Q: The starting design is a nanobody against a type II toxin-antitoxin system death-on-curing family toxin from Halobacteria. How does it sit on the target?

Target: MESVLQYVSEGFFGEVPETVHEKAVHLMRLLVADHPFVDGNKRTALRTVVVFYMLNGYLFDYGDEIRALLHRFATDEAAVDIQTAVIYFRACARRN

Nanobody: QVQLVESGGGLVQAGGSLRLSCAASGSDDSFFVMGWYRQAPGKQRELVAAIIIPGFAMYADSVKGRFTLSRDNAKNTVYLQMNSLKPEDTAVYYCNVFSKRDYWGQGTQVTVSS

Structure prediction before any mutation:
């Protein structure tokens, strides 16, 4: 788990293995599933994704669907189709 | 409900260093994301760096390698070590803390002369 978080942190700025949208989805997934916070975990994960996009030159303009995705990551992670989530994130991310 | 005390700004020559600190206190009992934004005259406020847990910080490309953000969870305090400062780093720096909502400091001026 720590190595995945470090990969996400370090890879975002110096490597070309995944798109920014793929990294953002995995960042949200890992933060929700890993439960690093006792409360506010879904809010913290969402804020972290917003911050990640901002630092990569995007405004993350998500809709109400994001709450359902956060809930699924928290309750039924295996049922979430990652590629579909990436398509949604790409559609919400606007160049700034 | 949450108060932020910022310190460490000032005037420094290009190539110099400054260390900003921001201590959070108040009724909220968990501070999940802490960091710094900056705003230069006539420009929009921009995110400089944010930290989620010790060892997991994210930086704007313009400061990566020069700025280091750290946090002390026991004191709910973040520190921004700014090295190799450039005139384009001149701005008002605002502490930001996310808990139940976003909280903002009053800002501290950083001026980097050539």
């Amino acid at each position: 788990m720590e190595s995945v978080l470090q990969y996400v942190s370090e890879g975002f700025f110096g490597e070309v293995p995944e798109t920014v949208h793929e990294k953002a989805v995995h960042l949200m997934r890992l933060l929700v599933a890993d439960h690093p916070f006792v409360d506010g975990n879904k809010r913290t994960a969402l804020r972290t994704v917003v911050v990640f996009y901002m630092l990569n030159g995007y405004l993350f303009d998500y809709g109400d669907e994001i709450r359902a995705l956060l809930h699924r990551f928290a309750t039924d992670e295996a049922a979430v189709d990652i590629q579909t989530a990436v398509i949604y994130f790409r559609a919400c991310a606007r160049r700034n | 409900q949450v108060q932020l005390v910022e310190s460490g700004g000032g005037l420094v020559q290009a190539g110099g260093s400054l260390r900003l600190s921001c201590a959070a206190s108040g009724s909220d009992d968990s501070f999940f994301v802490m960091g710094w934004y900056r705003q230069a005259p006539g420009k929009q406020r921009e995110l400089v760096a944010a930290i989620i847990i010790p060892g997991f910080a994210m930086y704007a490309d313009s400061v990566k390698g020069r700025f280091t953000l750290s946090r002390d969870n026991a004191k709910n305090t973040v520190y921004l070590q700014m090295n190799s400062l450039k005139p384009e780093d001149t701005a008002v720096y605002y502490c930001n803390v996310f808990s139940k909502r976003d909280y903002w400091g009053q800002g501290t001026q950083v001026t980097v002369s050539s």

A: All structures and outcomes here are computed predictions, with no binding measurements behind them. Numbering runs sequentially along each chain, without an antibody scheme.

The binder's CDR2 meets a hydrophobic surface: Ile52 lies against the target's Phe37 and Thr48, Phe56 against Leu27, and Met58 against Val51 and Phe52. Framework residues Tyr37 and Leu47 cover the neighbouring patch around target Met54. In CDR1, Phe32 rests on target Asp39, Gly40 and Thr44. The target's Arg47 is surrounded by the binder's Val33, Asn96, Phe98 and Asp102.

Q: Taking that design as the baseline, is valine in place of Met58 good or bad for binding?

A: Very bad, by the prediction. Methionine reaches the target's Val51 and Phe52, whereas with valine the model cannot place the binder reliably. A short, branched side chain probably cannot span that distance.

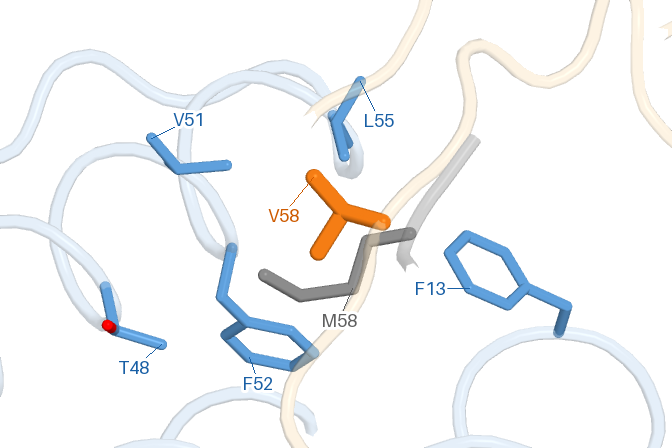
Valine in place of Met58, laid onto the earlier pose near target Val51 and Phe52, with the old side chain gray, the new one orange and target residues blue. Each close-up shows one of several predicted models, with close polar atoms joined by dashes; the text follows the consensus of the predictions, so the two can differ.

Q: Is the effect of isoleucine in place of Phe56 positive, negative or null?

A: Negative for predicted affinity. This CDR2 side chain trades target Leu27 for Leu5, and the binder's Phe32 loses touch with Gly40 and Thr44. Both side chains are hydrophobic, so the ring's shape and reach seem to matter.

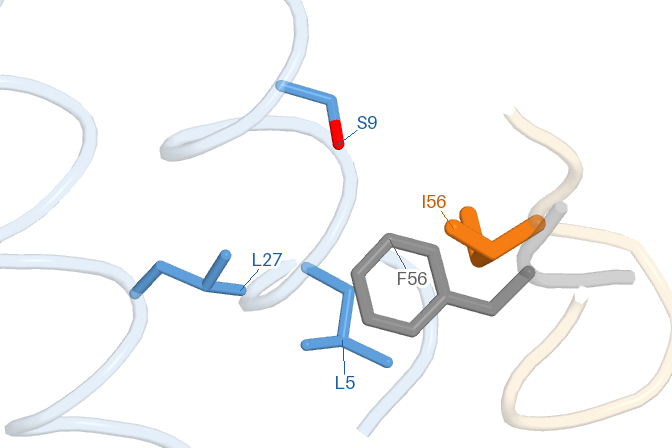
Isoleucine in place of Phe56, with target Leu5, Ser9 and Leu27.

Q: What does valine in place of Ala50 do to binding?

A: It severely impairs predicted binding. Ala50, in CDR2, only grazes the target's Val51, and the variant has no dependable pose. The light contact may conceal a tight space with no room for two more methyl groups.

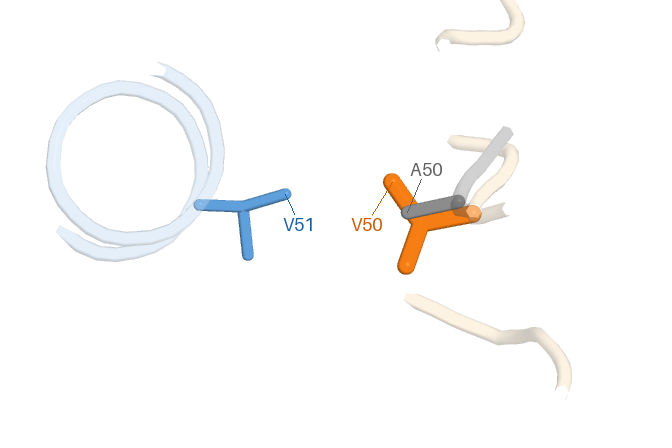
Valine in place of Ala50, with target Val51.

Q: If proline in place of Val33 were the only difference from the baseline, would binding stay the same?

A: No, it is expected to decrease. Proline still touches the target's Arg47, but the binder shifts. Its Ile52 picks up target Val51 while Leu47 loses it, and Phe32 leaves Gly40 and Thr44. Proline restricts the backbone and removes an amide hydrogen, which may distort CDR1.

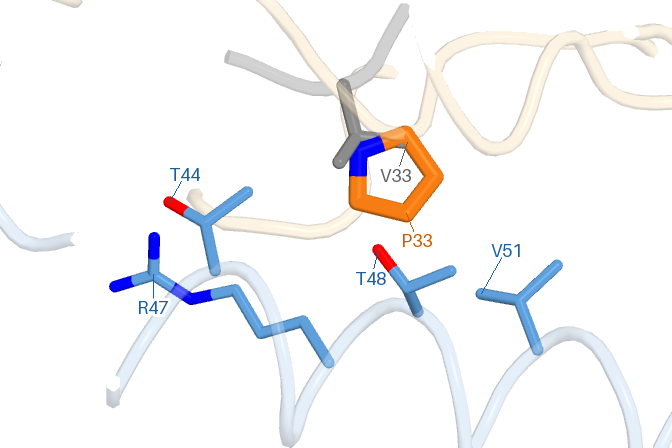
Proline in place of Val33, with target Thr44, Arg47, Thr48 and Val51.

Q: How does the variant with valine in place of Phe98 bind, compared with the baseline?

A: Far more weakly, in the model. This CDR3 ring lies against the target's Arg43 and Arg47, and with valine no convincing complex emerges. An aromatic face suits arginine, offering a flat surface and attraction to its positive charge; valine offers neither.

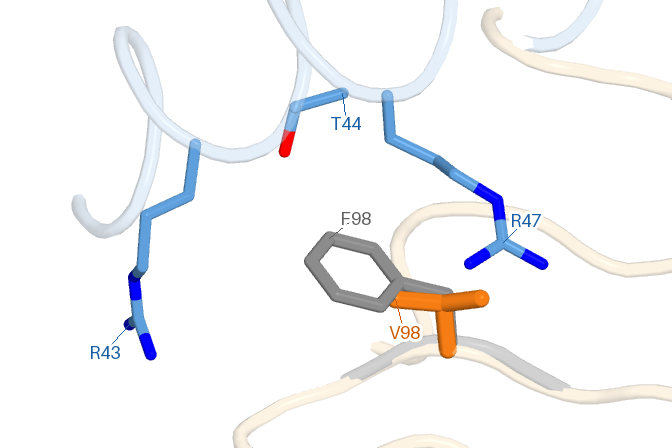
Valine in place of Phe98, laid onto the earlier pose near target Arg43, Thr44 and Arg47.

Q: What is predicted for complex formation with threonine in place of Val33 and leucine in place of Ile52?

A: It is predicted to be disfavoured. Position 33 gives up the target's Arg47 and merely brushes Thr48, while position 52 moves from Phe37 and Thr48 to Val51 and Phe52. The whole binder shifts: Ile53 reaches target Val4, Met58 swaps Val51 for Leu55, and Phe32 loses Gly40 and Thr44. Either the added polarity or the altered branching could be responsible.

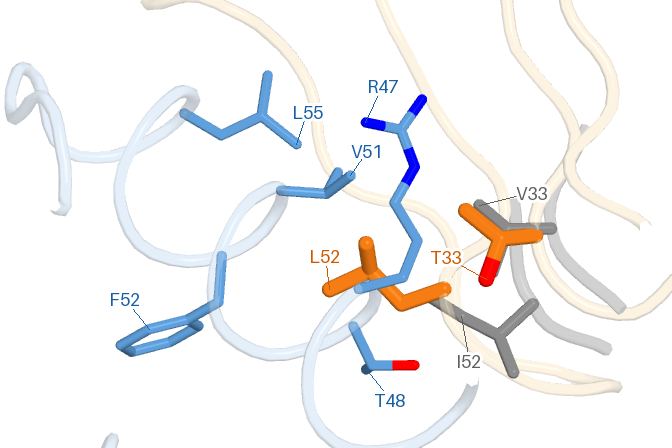
Threonine in place of Val33 and leucine in place of Ile52, with the old binder laid onto the new pose near target Arg47, Thr48, Val51 and Phe52.

Q: Is leucine in place of Asp102 good or bad for binding?

A: The prediction is very bad. Asp102, in CDR3, forms a salt bridge with the target's Arg47, and without it the binder finds no settled position. Leucine cannot balance the arginine's charge, which is the likely cost.

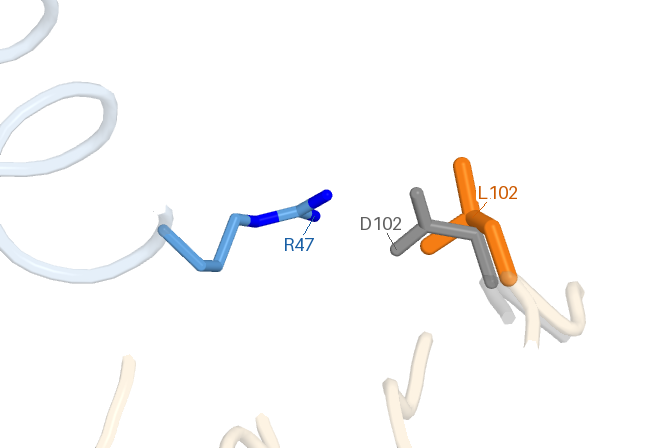
Leucine in place of Asp102, laid onto the earlier pose near target Arg47.

Q: Are glycine in place of Ile52 and glutamine in place of Asn96 together positive, negative or null for affinity?

A: Strongly negative, as computed, and the placement becomes uncertain. Glycine removes the side chain that meets the target's Phe37 and Thr48. Glutamine lengthens the CDR3 amide that hydrogen-bonds to Arg47, possibly spoiling its geometry. Their separate effects are unknown.

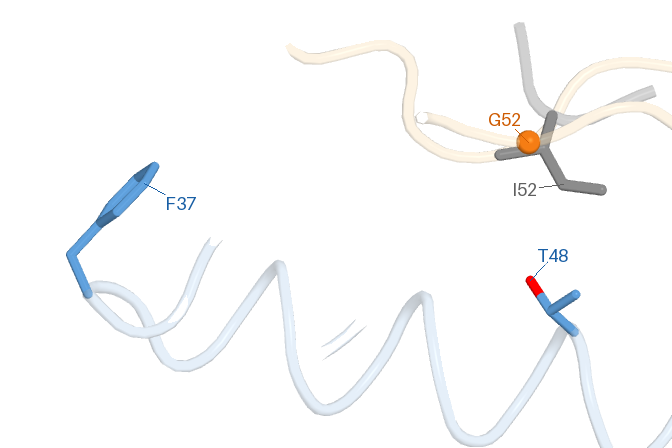
Glycine in place of Ile52, with target Phe37 and Thr48.

Q: What do valine in place of Ile52 and lysine in place of Asn96 do to binding?

A: They greatly impair modelled binding, leaving no trustworthy pose. Valine offers less surface to the target's Phe37 and Thr48, and lysine puts a positive charge where asparagine hydrogen-bonds to Arg47. Repulsion is plausible, but this pair does not isolate it.

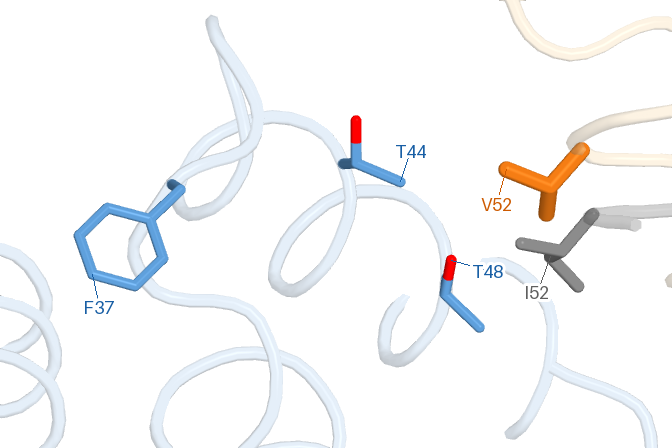
Valine in place of Ile52, with target Phe37, Thr44 and Thr48.

Q: With only leucine in place of Phe98, would binding remain the same?

A: No, it is predicted to fall sharply. The baseline's contacts with target Arg43 and Arg47 give way to an unresolved pose. Leucine is closer to phenylalanine in size than valine is, so hydrophobic bulk without a ring appears insufficient.

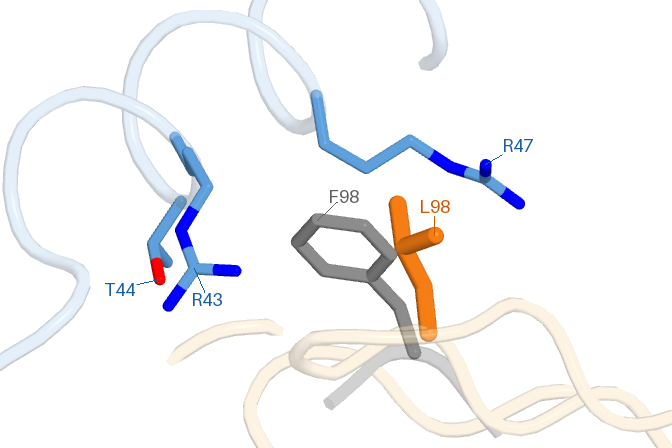
Leucine in place of Phe98, laid onto the earlier pose near target Arg43, Thr44 and Arg47.

Q: How does the variant with valine in place of Ala50 and phenylalanine in place of Tyr59 compare with the baseline?

A: It is expected to bind far more weakly. These CDR2 positions only skim the target's Val51 and Leu55 in the baseline, yet the variant cannot be placed with confidence. Valine at 50 does that alone, so all this shows about removing the tyrosine's hydroxyl is that it brings no rescue.

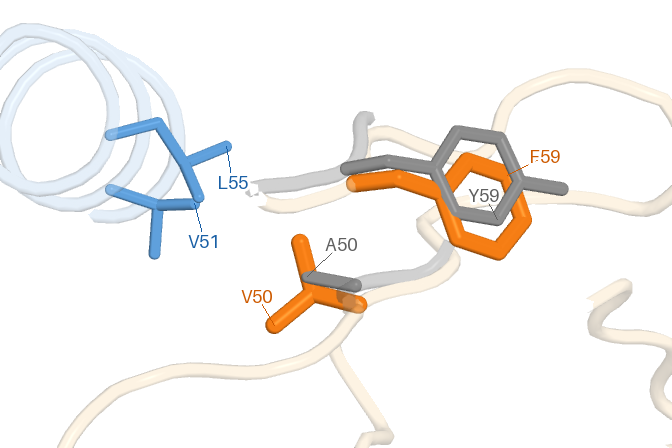
Valine in place of Ala50 and phenylalanine in place of Tyr59, with target Val51 and Leu55.

Q: How would valine in place of Phe32 and asparagine in place of Asp102 affect complex formation?

A: It is predicted to be heavily disfavoured, with no reliable arrangement. Valine removes the ring lying on the target's Asp39, Gly40 and Thr44, while asparagine removes the charge paired with Arg47. The result fits a need for that charge, as the leucine at 102 suggests, though position 32 may contribute.

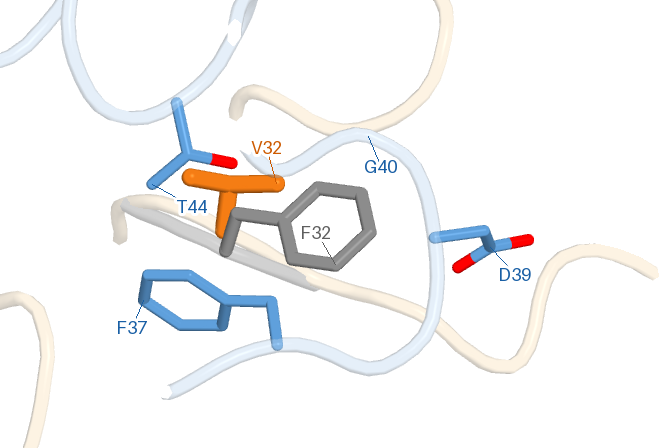
Valine in place of Phe32, laid onto the earlier pose near target Asp39, Gly40 and Thr44.

Q: Are tyrosine in place of Phe32 and methionine in place of Ile53 good or bad for binding?

A: Good, according to the prediction, and this variant becomes the baseline. Tyr32 keeps no consistent contact with the target, giving up Asp39, Gly40 and Thr44. In CDR2, however, Ile53 only grazes target Phe37, while methionine settles against both Phe37 and Met1. Its longer, flexible chain may supply the gain, but neither change is tested alone.

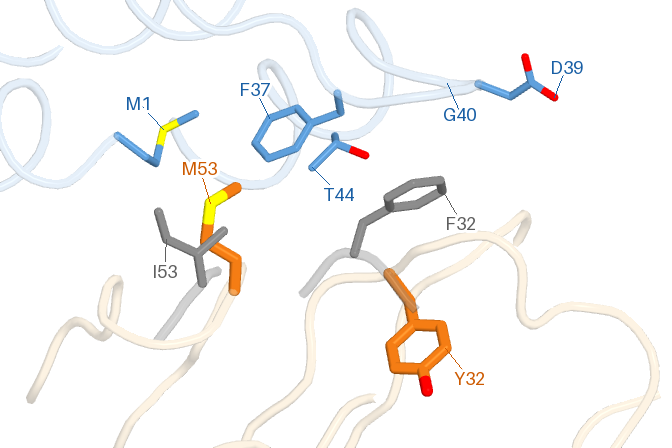
Tyrosine in place of Phe32 and methionine in place of Ile53, with target Met1, Phe37, Asp39, Gly40 and Thr44.

Q: Is asparagine in place of Tyr32 positive, negative or null for affinity?

A: Positive in the model, so Asn32 joins Met53 in the baseline. Where tyrosine has no lasting contact, asparagine nestles against the target's Phe37 and Thr44 and hydrogen-bonds to Thr44 and the backbone of Asp39. A small amide seems to suit this loop's polar groups. Elsewhere, the binder's Lys100 gains contact with Arg43, and Phe56 loses Val4.

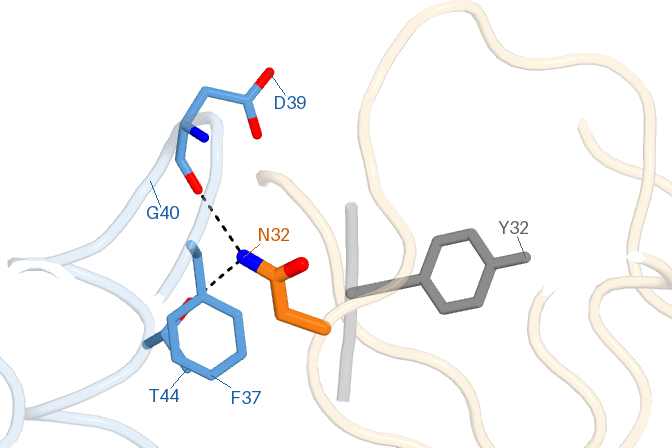
Asparagine in place of Tyr32, with target Phe37, Asp39, Gly40 and Thr44.

Q: What does tryptophan in place of Gly55 do to binding?

A: It impairs predicted binding. Glycine lies just within reach of the target's Leu5 and Val8, and tryptophan makes fuller contact with Met1 and Leu5. But its CDR2 neighbours rearrange: Met53 loses Leu5, and Phe56 leaves Thr48 while gaining Val4 and Leu5. The bulk may displace better contacts, or the loop may need glycine's flexibility.

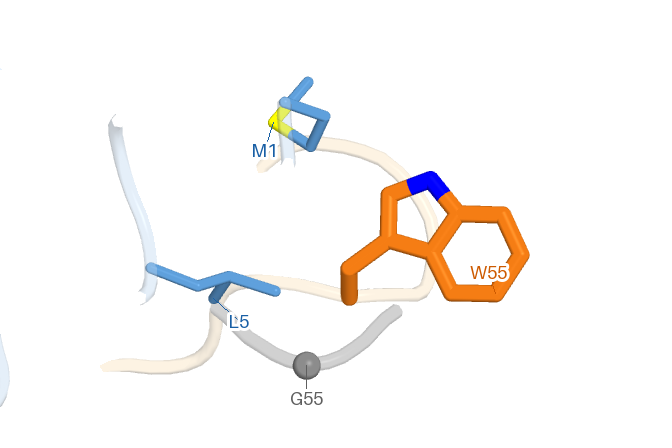
Tryptophan in place of Gly55, with target Met1 and Leu5.

Q: If tryptophan in place of Phe56 were the only difference, would binding hold steady?

A: No, the model has it dropping steeply. Phe56 now sits among the target's Val8, Leu27 and Thr48, and tryptophan leaves the pose undetermined. Since isoleucine also fares worse here, the pocket seems to fit a single ring, with little room for a double one.

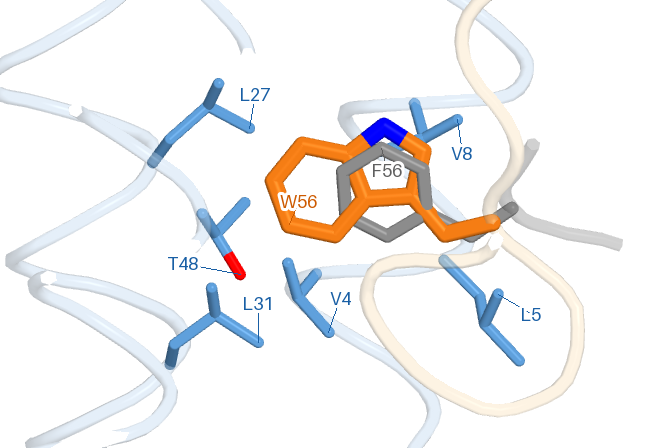
Tryptophan in place of Phe56, laid onto the earlier pose near target Val8, Leu27 and Thr48.

Q: How does the variant with arginine in place of Phe98 bind, relative to the baseline?

A: Much more weakly, as predicted, and without a well-defined pose. It removes the ring from the target's Arg43 and Arg47, as valine and leucine do, and probably adds repulsion between like charges.

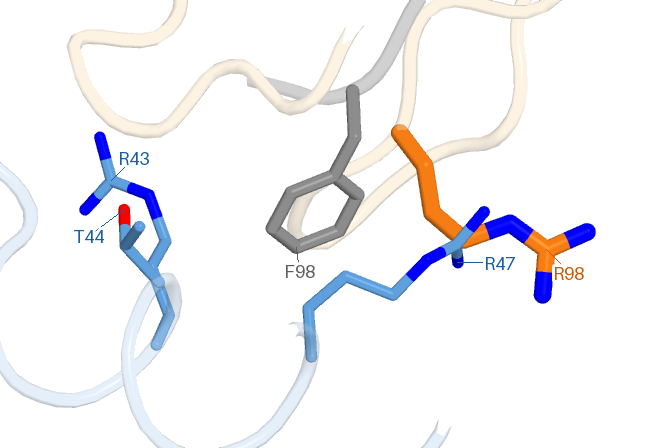
Arginine in place of Phe98, laid onto the earlier pose near target Arg43, Thr44 and Arg47.

Q: What is the outlook for complex formation with glutamate in place of Lys100?

A: It is predicted to be disfavoured. The CDR3 lysine lies along the target's Arg43, whereas glutamate only brushes Arg43 and Arg47. The binder's Phe98 and the backbone of Ser99 both lose Arg43, and Phe56 moves from Thr48 toward Val4 and Leu5. An opposite charge looks attractive, but no salt bridge forms to offset those losses.

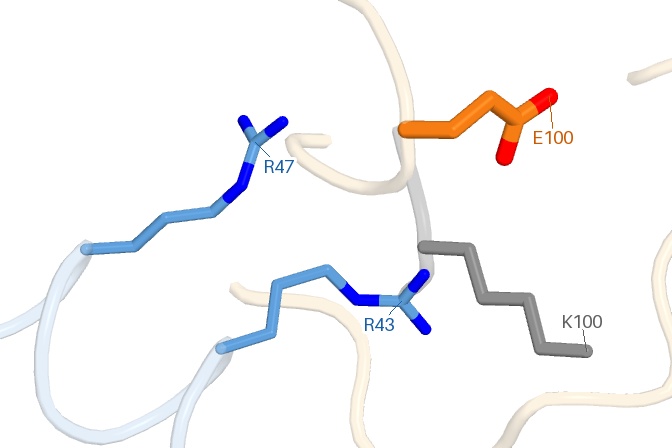
Glutamate in place of Lys100, with target Arg43 and Arg47.

Q: Are leucine in place of Met58 and tryptophan in place of Phe98 good or bad for binding?

A: Very bad, in the prediction. Tryptophan keeps contact with the target's Arg43 and Arg47, but leucine only skims Val51, Phe52 and their neighbours. The binder's Tyr37 gains Met54 and Phe56 gains Val4 and Leu5, while Asn32 loses Phe37, Met53 loses Leu5 and Ser99 loses its hydrogen bond to Arg43. Looser packing at 58 would fit the valine result there, although the larger ring could also be disruptive.

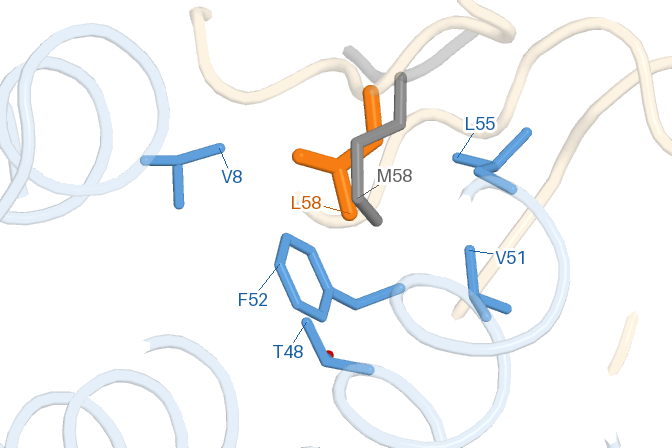
Leucine in place of Met58, with target Val8, Thr48, Val51, Phe52 and Leu55.

Q: Which design comes out best overall?

A: The one with asparagine in place of Phe32 and methionine in place of Ile53. It is predicted to bind far better than the start, though confidence in its interface is only moderate.

Final design: QVQLVESGGGLVQAGGSLRLSCAASGSDDSFNVMGWYRQAPGKQRELVAAIIMPGFAMYADSVKGRFTLSRDNAKNTVYLQMNSLKPEDTAVYYCNVFSKRDYWGQGTQVTVSS

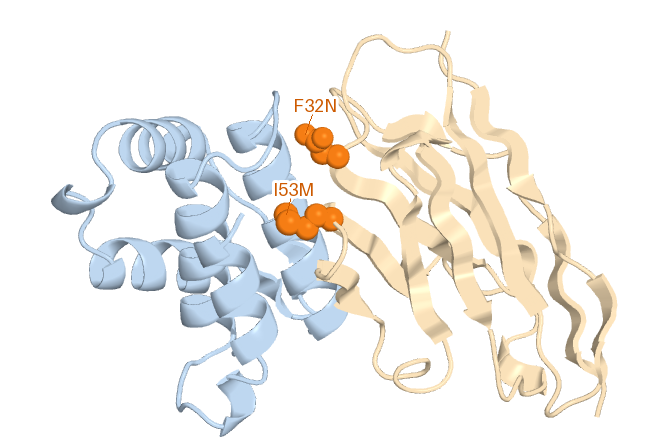
The whole final complex, with the target pale blue, the binder pale orange and the side chains that differ from the start as orange spheres.

Q: What does this target want from a binder?

A: The predictions favour surrounding the target's Arg47 with complementary groups: an acid at binder position 102, a phenylalanine at 98 that also covers Arg43, a hydrogen-bonding asparagine at 96 and valine at 33. Ser99 and Lys100 add contact with Arg43.

On the hydrophobic surface, they favour close fit: Ile52 against target Phe37 and Thr48, Met53 against Val4, Leu5 and Phe37, Phe56 among Val8, Leu27 and Thr48, and Met58 reaching Val51 and Phe52, with framework Leu47 alongside. Near the target's Asp39 and Thr44, they favour small polar side chains, with Asn32 and Ser30 forming hydrogen bonds. Support for positions 52, 53 and 96 comes only from paired changes, and Ser30, Leu47 and Ser99 are never varied.

The predictions argue against added bulk at 50, 55 or 56, proline at 33, shorter branched side chains at 58, losing the ring at 98 or the charge at 102, and glutamate at 100.